The starting design is a 90-residue minibinder that sits against an Apple domain-containing protein from stony corals (Scleractinia), pairing one strand with a target strand and laying a helix alongside. All poses and binding effects described here come from structure-based prediction, and none has been measured.

Target sequence, which may be one domain of the protein: MVLTCRFPVLLTLCQMFSGLIAQHCSRQVSVYEMMLQRHIFKILIVETSNTLECLTACNDEKRCQSFNFVVSKNICEMNNRTKEARPEDFVLDSDRYYYGRVRNRVPLGSIPELPAESCKEIKASEGEQAVSGNYWFKSNLPKYAVLVHCDMKTEGKA

Starting binder sequence: MSSSSSSSRKRWNKIFQDSNGNYIEITISLDALAAMSDEELEAYIDRYLEEYERLLRENGSGDDDEEEYESMAESVREALREARERARRQ

On the binder's second strand, Tyr23 and Glu25 form backbone hydrogen bonds with target Phe41 and Ile43. From its third helix, Tyr48 rests on target Ile43, Leu44 and Ile45, and Leu55 on target Ile40. Binder Glu51 and Arg54 face a charged patch made of target Lys73, Glu77 and Arg96. Each variant is built from the best design so far, called the incumbent, and compared with it.

## Position 47

Q: What happens with isoleucine in place of the binder's Arg47?

A: The variant ranks lower, and the starting design stays. Arg47, on the third helix, lies against target Ile45 and hydrogen-bonds to the backbone of target Lys73. A short, branched hydrophobe may suit this spot poorly, but the variant has no reliable pose to confirm that.

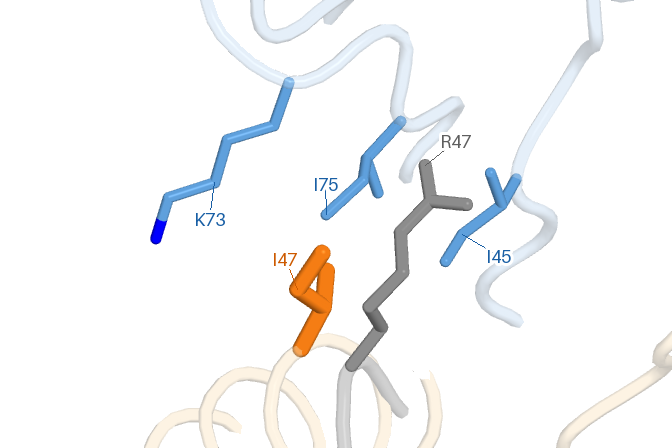
Isoleucine (orange) in place of binder Arg47 (gray), with target Ile45, Lys73 and Ile75 in blue. The close-ups each come from a single predicted structure, whose polar contacts are dashed; the text follows the consensus of the predictions, so the two can differ.

## Position 17

Q: How does the binder fare with aspartate in place of Gln17?

A: It is less likely to bind, by the model, so the mutation is dropped. Gln17, on the first strand, has no consistent contact with the target, and the variant cannot be placed with confidence. The contacts do not explain this loss.

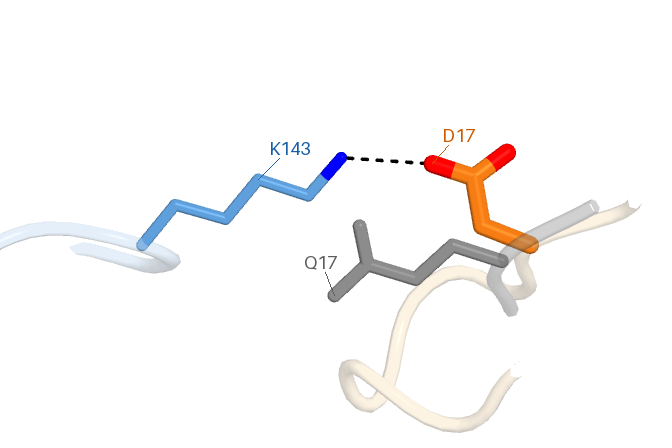
Aspartate in place of binder Gln17, with target Lys143.

## Position 27

Q: What does arginine in place of Thr27 do on the binder's second strand?

A: The variant ranks far higher and becomes the incumbent. Threonine makes no lasting contact, whereas arginine reaches target Leu44. Its long aliphatic stem probably covers a hydrophobic surface that threonine leaves open. Elsewhere, binder Glu58 comes to rest against target Arg38.

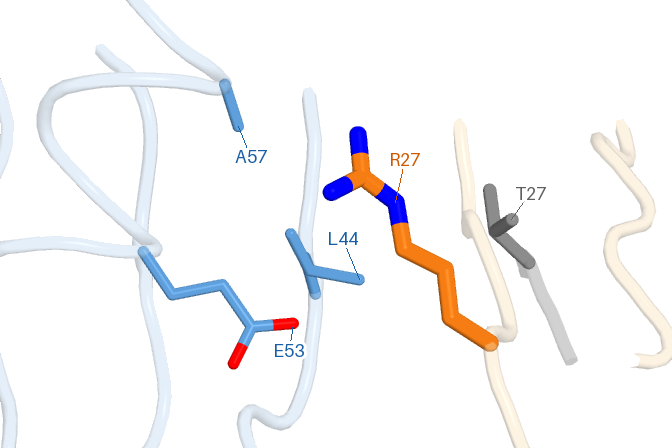
Arginine in place of binder Thr27, with target Leu44, Glu53 and Ala57.

## Position 51

Q: What follows from aspartate in place of Glu51 on the binder's third helix?

A: The mutation is predicted to stabilize the complex and joins Arg27 in the incumbent. Both acids touch target Ile43 and Ile75, form a salt bridge with Arg96 and sit near the like-charged Glu77. Aspartate also packs against Glu77. Meanwhile, binder Tyr44 meets target Ile45, and binder Glu50 pairs with target Lys73, suggesting that the shorter side chain lets the helix settle more snugly.

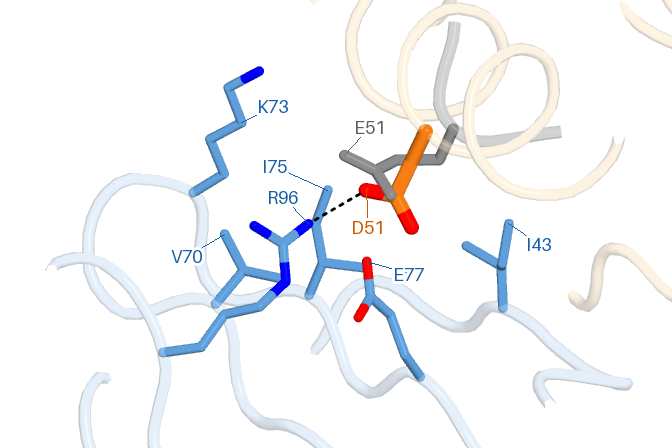
Aspartate in place of binder Glu51, with target Ile43, Ile75, Glu77 and Arg96.

## Positions 19, 22 and 51

Q: How does a binder with aspartate in place of Ser19, valine in place of Asn22 and tyrosine in place of Asp51 compare?

A: It is far inferior by the score and is set aside. Tyr51 hydrogen-bonds to target Glu77 and touches Lys73, but gives up the salt bridge to Arg96. Val22 gains contact with target Ile43, while loop residue 19 loses its faint touch on target Lys143. Binder Arg11 switches from target Glu47 to Glu53, and binder Tyr44 leaves target Ile45. Losing the Arg96 pairing may matter, though no single mutation can be blamed.

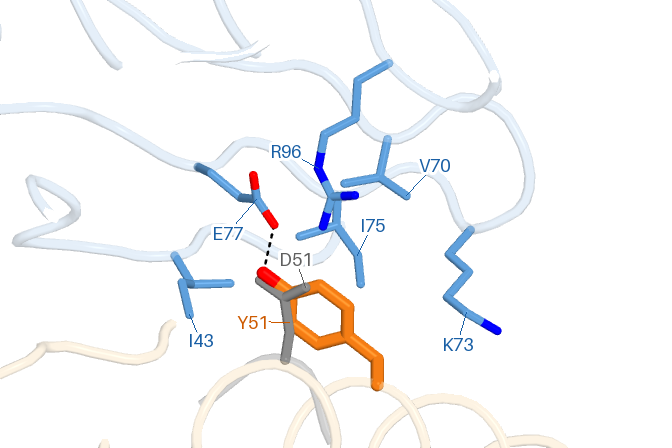
Tyrosine in place of binder Asp51, with target Ile43, Lys73, Ile75, Glu77 and Arg96.

## Position 27 again

Q: What is the effect of proline in place of the binder's Arg27?

A: It is predicted to destabilize the complex greatly, so arginine stays. Arg27 lies on target Leu44, while the proline variant yields no trustworthy pose. Proline lacks a backbone NH and restricts the chain's angles, so it plausibly distorts the strand that pairs with the target.

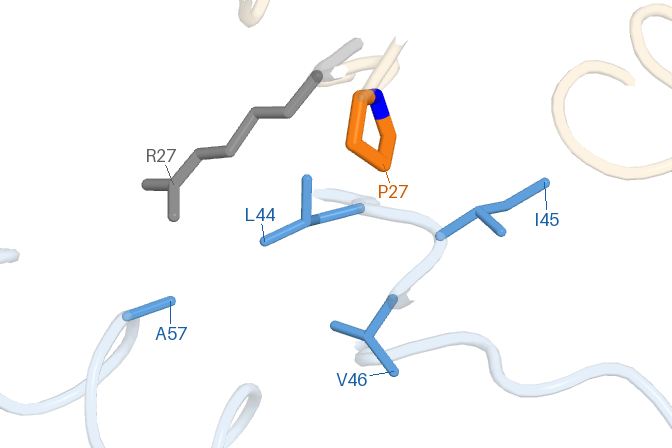
Proline in place of binder Arg27, laid onto the earlier design's pose, with target Leu44, Ile45 and Val46.

## Position 54

Q: What does a charge reversal do, with glutamate in place of the binder's Arg54?

A: The variant ranks about the same, and the incumbent stands. In the incumbent, this helix arginine forms a salt bridge with target Asp93 while lying against the like-charged Arg96. Glutamate pairs with Arg96 instead, apparently an even trade.

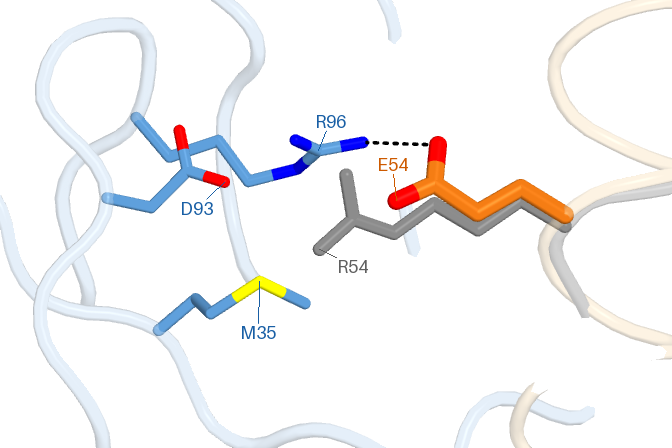
Glutamate in place of binder Arg54, with target Met35, Asp93 and Arg96.

## Position 25

Q: How does glutamine in place of Glu25 affect the binder?

A: The variant is inferior by the score and is not kept. Glutamine preserves the backbone pairing with target Ile43 and the packing against Lys42 and Leu44. However, the salt bridge to Lys42 becomes a hydrogen bond, and binder Tyr23 loses touch with target Arg63. Leaving Lys42 without an acidic partner is a likely cost.

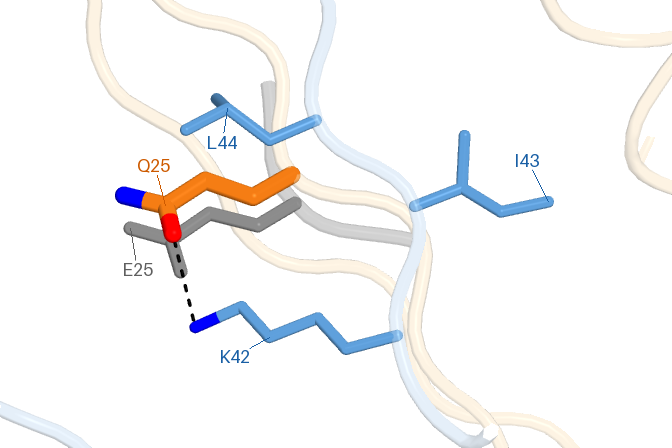
Glutamine in place of binder Glu25, with target Lys42, Ile43 and Leu44.

## Position 58

Q: What comes of tyrosine in place of Glu58, late in the binder's third helix?

A: The variant ranks far lower, so Glu58 remains. Glutamate lies against target Arg38, whereas tyrosine lies against Gln37. Removing an acid from beside the arginine may be costly, and a new backbone hydrogen bond between binder Ser29 and target Glu47 evidently does not compensate.

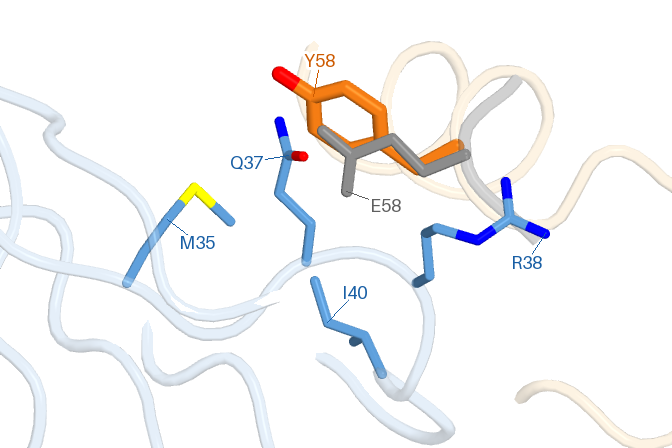
Tyrosine in place of binder Glu58, with target Gln37, Arg38 and Ile40.

## Positions 25, 48 and 59

Q: What if the binder has glutamine in place of Glu25, histidine in place of Tyr48 and glutamine in place of Asn59?

A: It is far less likely to bind, by the model, and the incumbent holds. No dependable pose emerges. In the incumbent, Glu25 pairs with target Lys42, Tyr48 spans target Ile43 to Ile45 and bonds to the Ile45 backbone, and Asn59 bonds to the backbone of target Ile40. Smaller, more polar histidine may cover the hydrophobic stretch poorly, but its effect cannot be separated from the others.

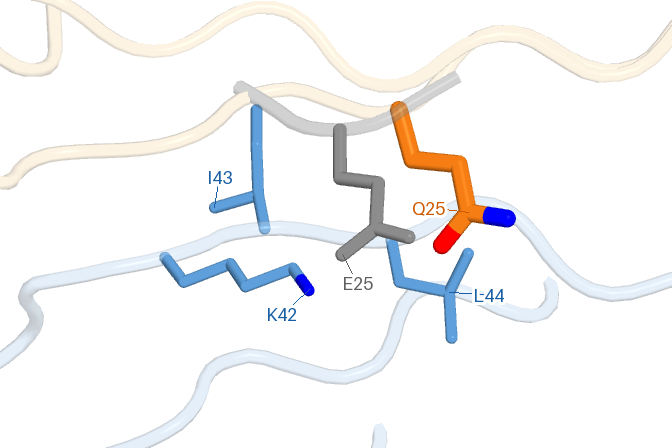
Glutamine in place of binder Glu25, with target Lys42, Ile43 and Leu44.

## Position 54 again

Q: What happens when the charge is preserved, with lysine in place of the binder's Arg54?

A: The mutation is predicted to destabilize the complex and is discarded. Lysine stays near the positive target Arg96 but loses both the packing against it and the salt bridge to Asp93. Since arginine and glutamate each find an oppositely charged partner, making a salt bridge seems more important here than the sign of the charge.

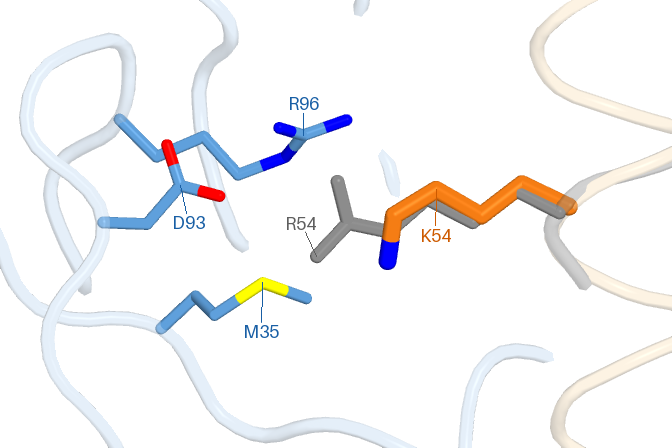
Lysine in place of binder Arg54, with target Met35, Asp93 and Arg96.

## Position 55

Q: How does glutamine in place of Leu55 fare on the binder's third helix?

A: This variant ranks lower, and leucine stays. Leucine touches both target Ile40 and Ile43. Glutamine keeps Ile40 and hydrogen-bonds to its backbone, but loses Ile43, while binder Glu58 parts from target Arg38. The added bond appears not to repay the lost packing.

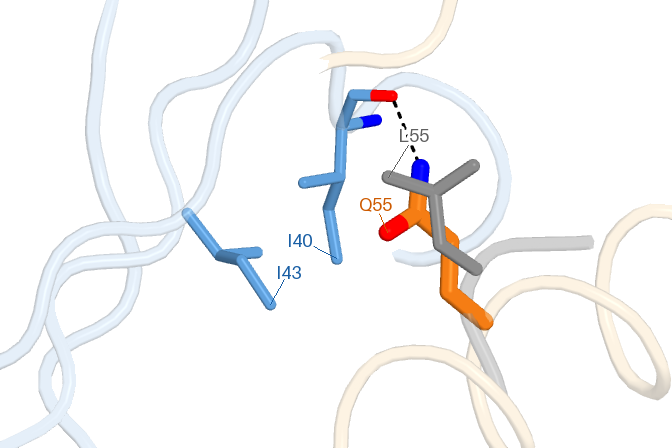
Glutamine in place of binder Leu55, with target Ile40 and Ile43.

## Position 59

Q: What results from tyrosine in place of the binder's Asn59?

A: By the score the variant is far inferior, leaving the incumbent unchanged. Like asparagine, tyrosine touches target Arg38 and bonds to the Ile40 backbone, and it adds a bond to the Arg38 backbone. Further back along the helix, binder Arg47 loses its bond to target Lys73. The bulky ring may shift the helix, but the contacts do not explain so large a drop.

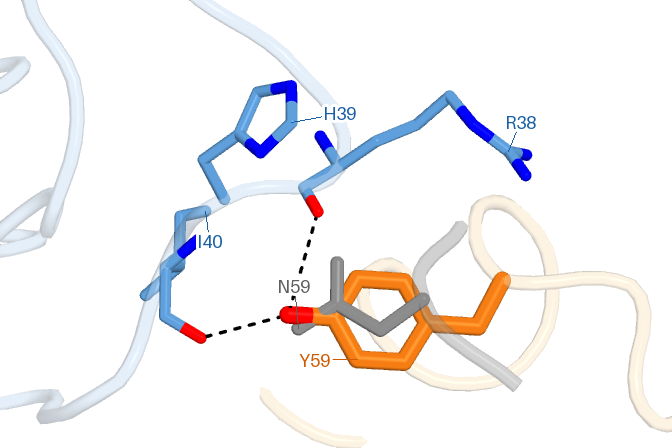
Tyrosine in place of binder Asn59, with target Arg38, His39 and Ile40.

## Position 55 again

Q: What does arginine in place of the binder's Leu55 do?

A: It is predicted to destabilize the complex severely and is rejected. Arginine touches target Ile40 but, like glutamine, loses Ile43, even though binder Ile24 now contacts that residue. Both results suggest that these target isoleucines prefer a hydrophobic neighbor and tolerate a charged one especially badly.

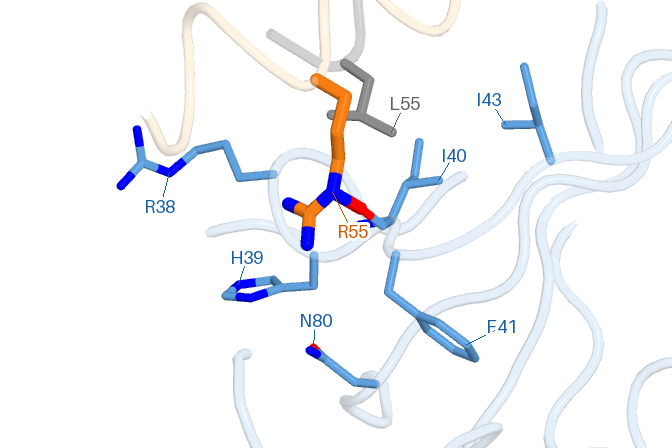
Arginine in place of binder Leu55, with target Ile40, Phe41 and Ile43.

## Positions 23, 25 and 61

Q: How does a binder with glutamate in place of Tyr23, glutamine in place of Glu25 and asparagine in place of Ser61 compare?

A: It is more likely to bind, by the model, and all three mutations enter the incumbent. Glu23 keeps tyrosine's backbone bonds to target Phe41 and Ile43 and adds salt bridges to Lys42 and Arg63, despite the nearby target Glu61. Gln25 again trades its salt bridge with Lys42 for a hydrogen bond, and loop residue 61 has no regular contact before or after. Glu23 may supply the charge whose loss seems to penalize Gln25 alone, although no variant isolates its contribution.

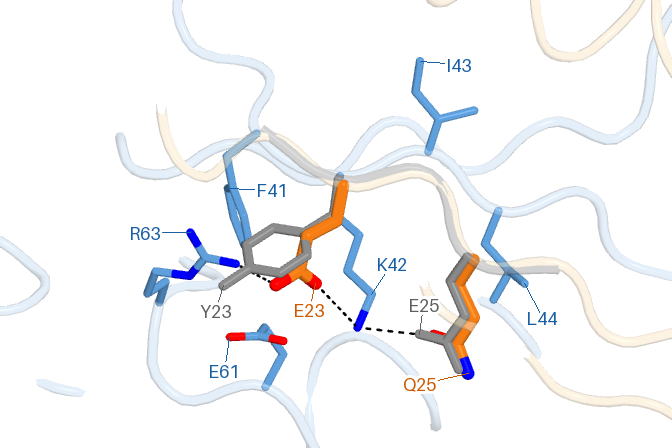
Glutamate in place of binder Tyr23 and glutamine in place of Glu25, with target Phe41, Lys42, Ile43, Glu61 and Arg63.

## Position 47 again

Q: What happens with glutamine in place of the binder's Arg47?

A: The variant ranks about level with the incumbent, which keeps arginine. Glutamine still rests on target Ile45 but makes no bond to the Lys73 backbone, so that bond seems dispensable. Together with the isoleucine result, this suggests a preference for a flexible, polar-tipped side chain that can lie along Ile45.

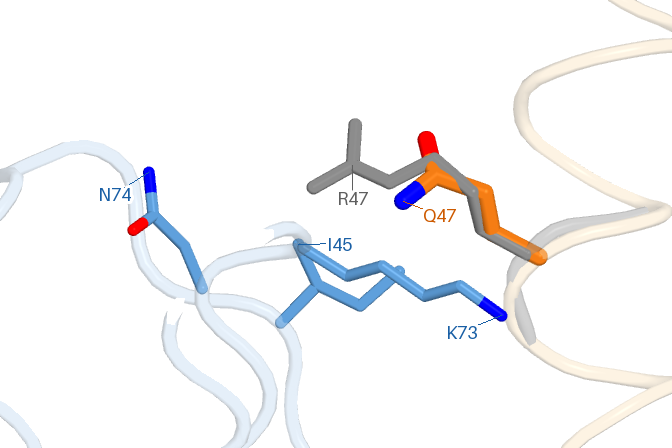
Glutamine in place of binder Arg47, with target Ile45, Lys73 and Asn74.

## What the predictions favor

The best design carries glutamate in place of Tyr23, glutamine in place of Glu25, arginine in place of Thr27, aspartate in place of Glu51 and asparagine in place of Ser61. It ranks far higher than the start, and its interface is predicted with confidence.

Final binder sequence: MSSSSSSSRKRWNKIFQDSNGNEIQIRISLDALAAMSDEELEAYIDRYLEDYERLLRENGNGDDDEEEYESMAESVREALREARERARRQ

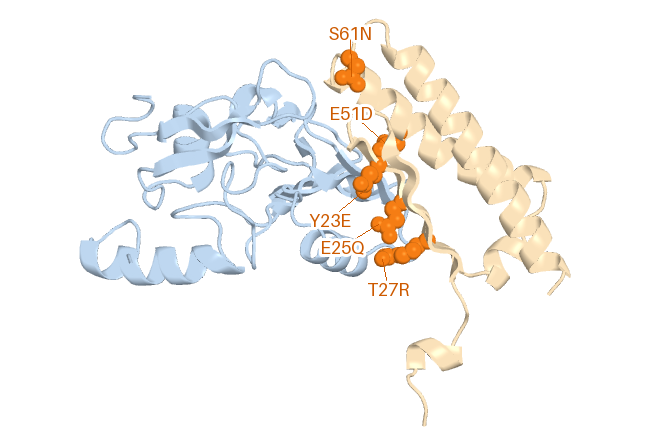
The final complex, with the target pale blue, the binder pale orange and the side chains that differ from the start as orange spheres.

The predictions favor a binder strand paired with target Phe41 and Ile43, bearing an acid within reach of target Lys42. Binder Glu23 fills that role and also reaches target Arg63. At position 27 they favor arginine, which covers target Leu44 and, in the final design, pairs with Glu53.

On the helix, they favor keeping Tyr48 and hydrophobic Leu55 over the target's isoleucines, a short acid at 51 facing target Arg96, and a salt-bridging residue at 54. Arginine or glutamine suits 47, while Glu58 and Asn59 suit the target loop around Arg38.

They disfavor proline at 27, isoleucine at 47, lysine at 54, polar or charged residues at 55, tyrosine at 58 or 59 and, for unclear reasons, aspartate at 17. An extra hydrogen bond is no guarantee of better predicted binding when existing contacts are lost with it.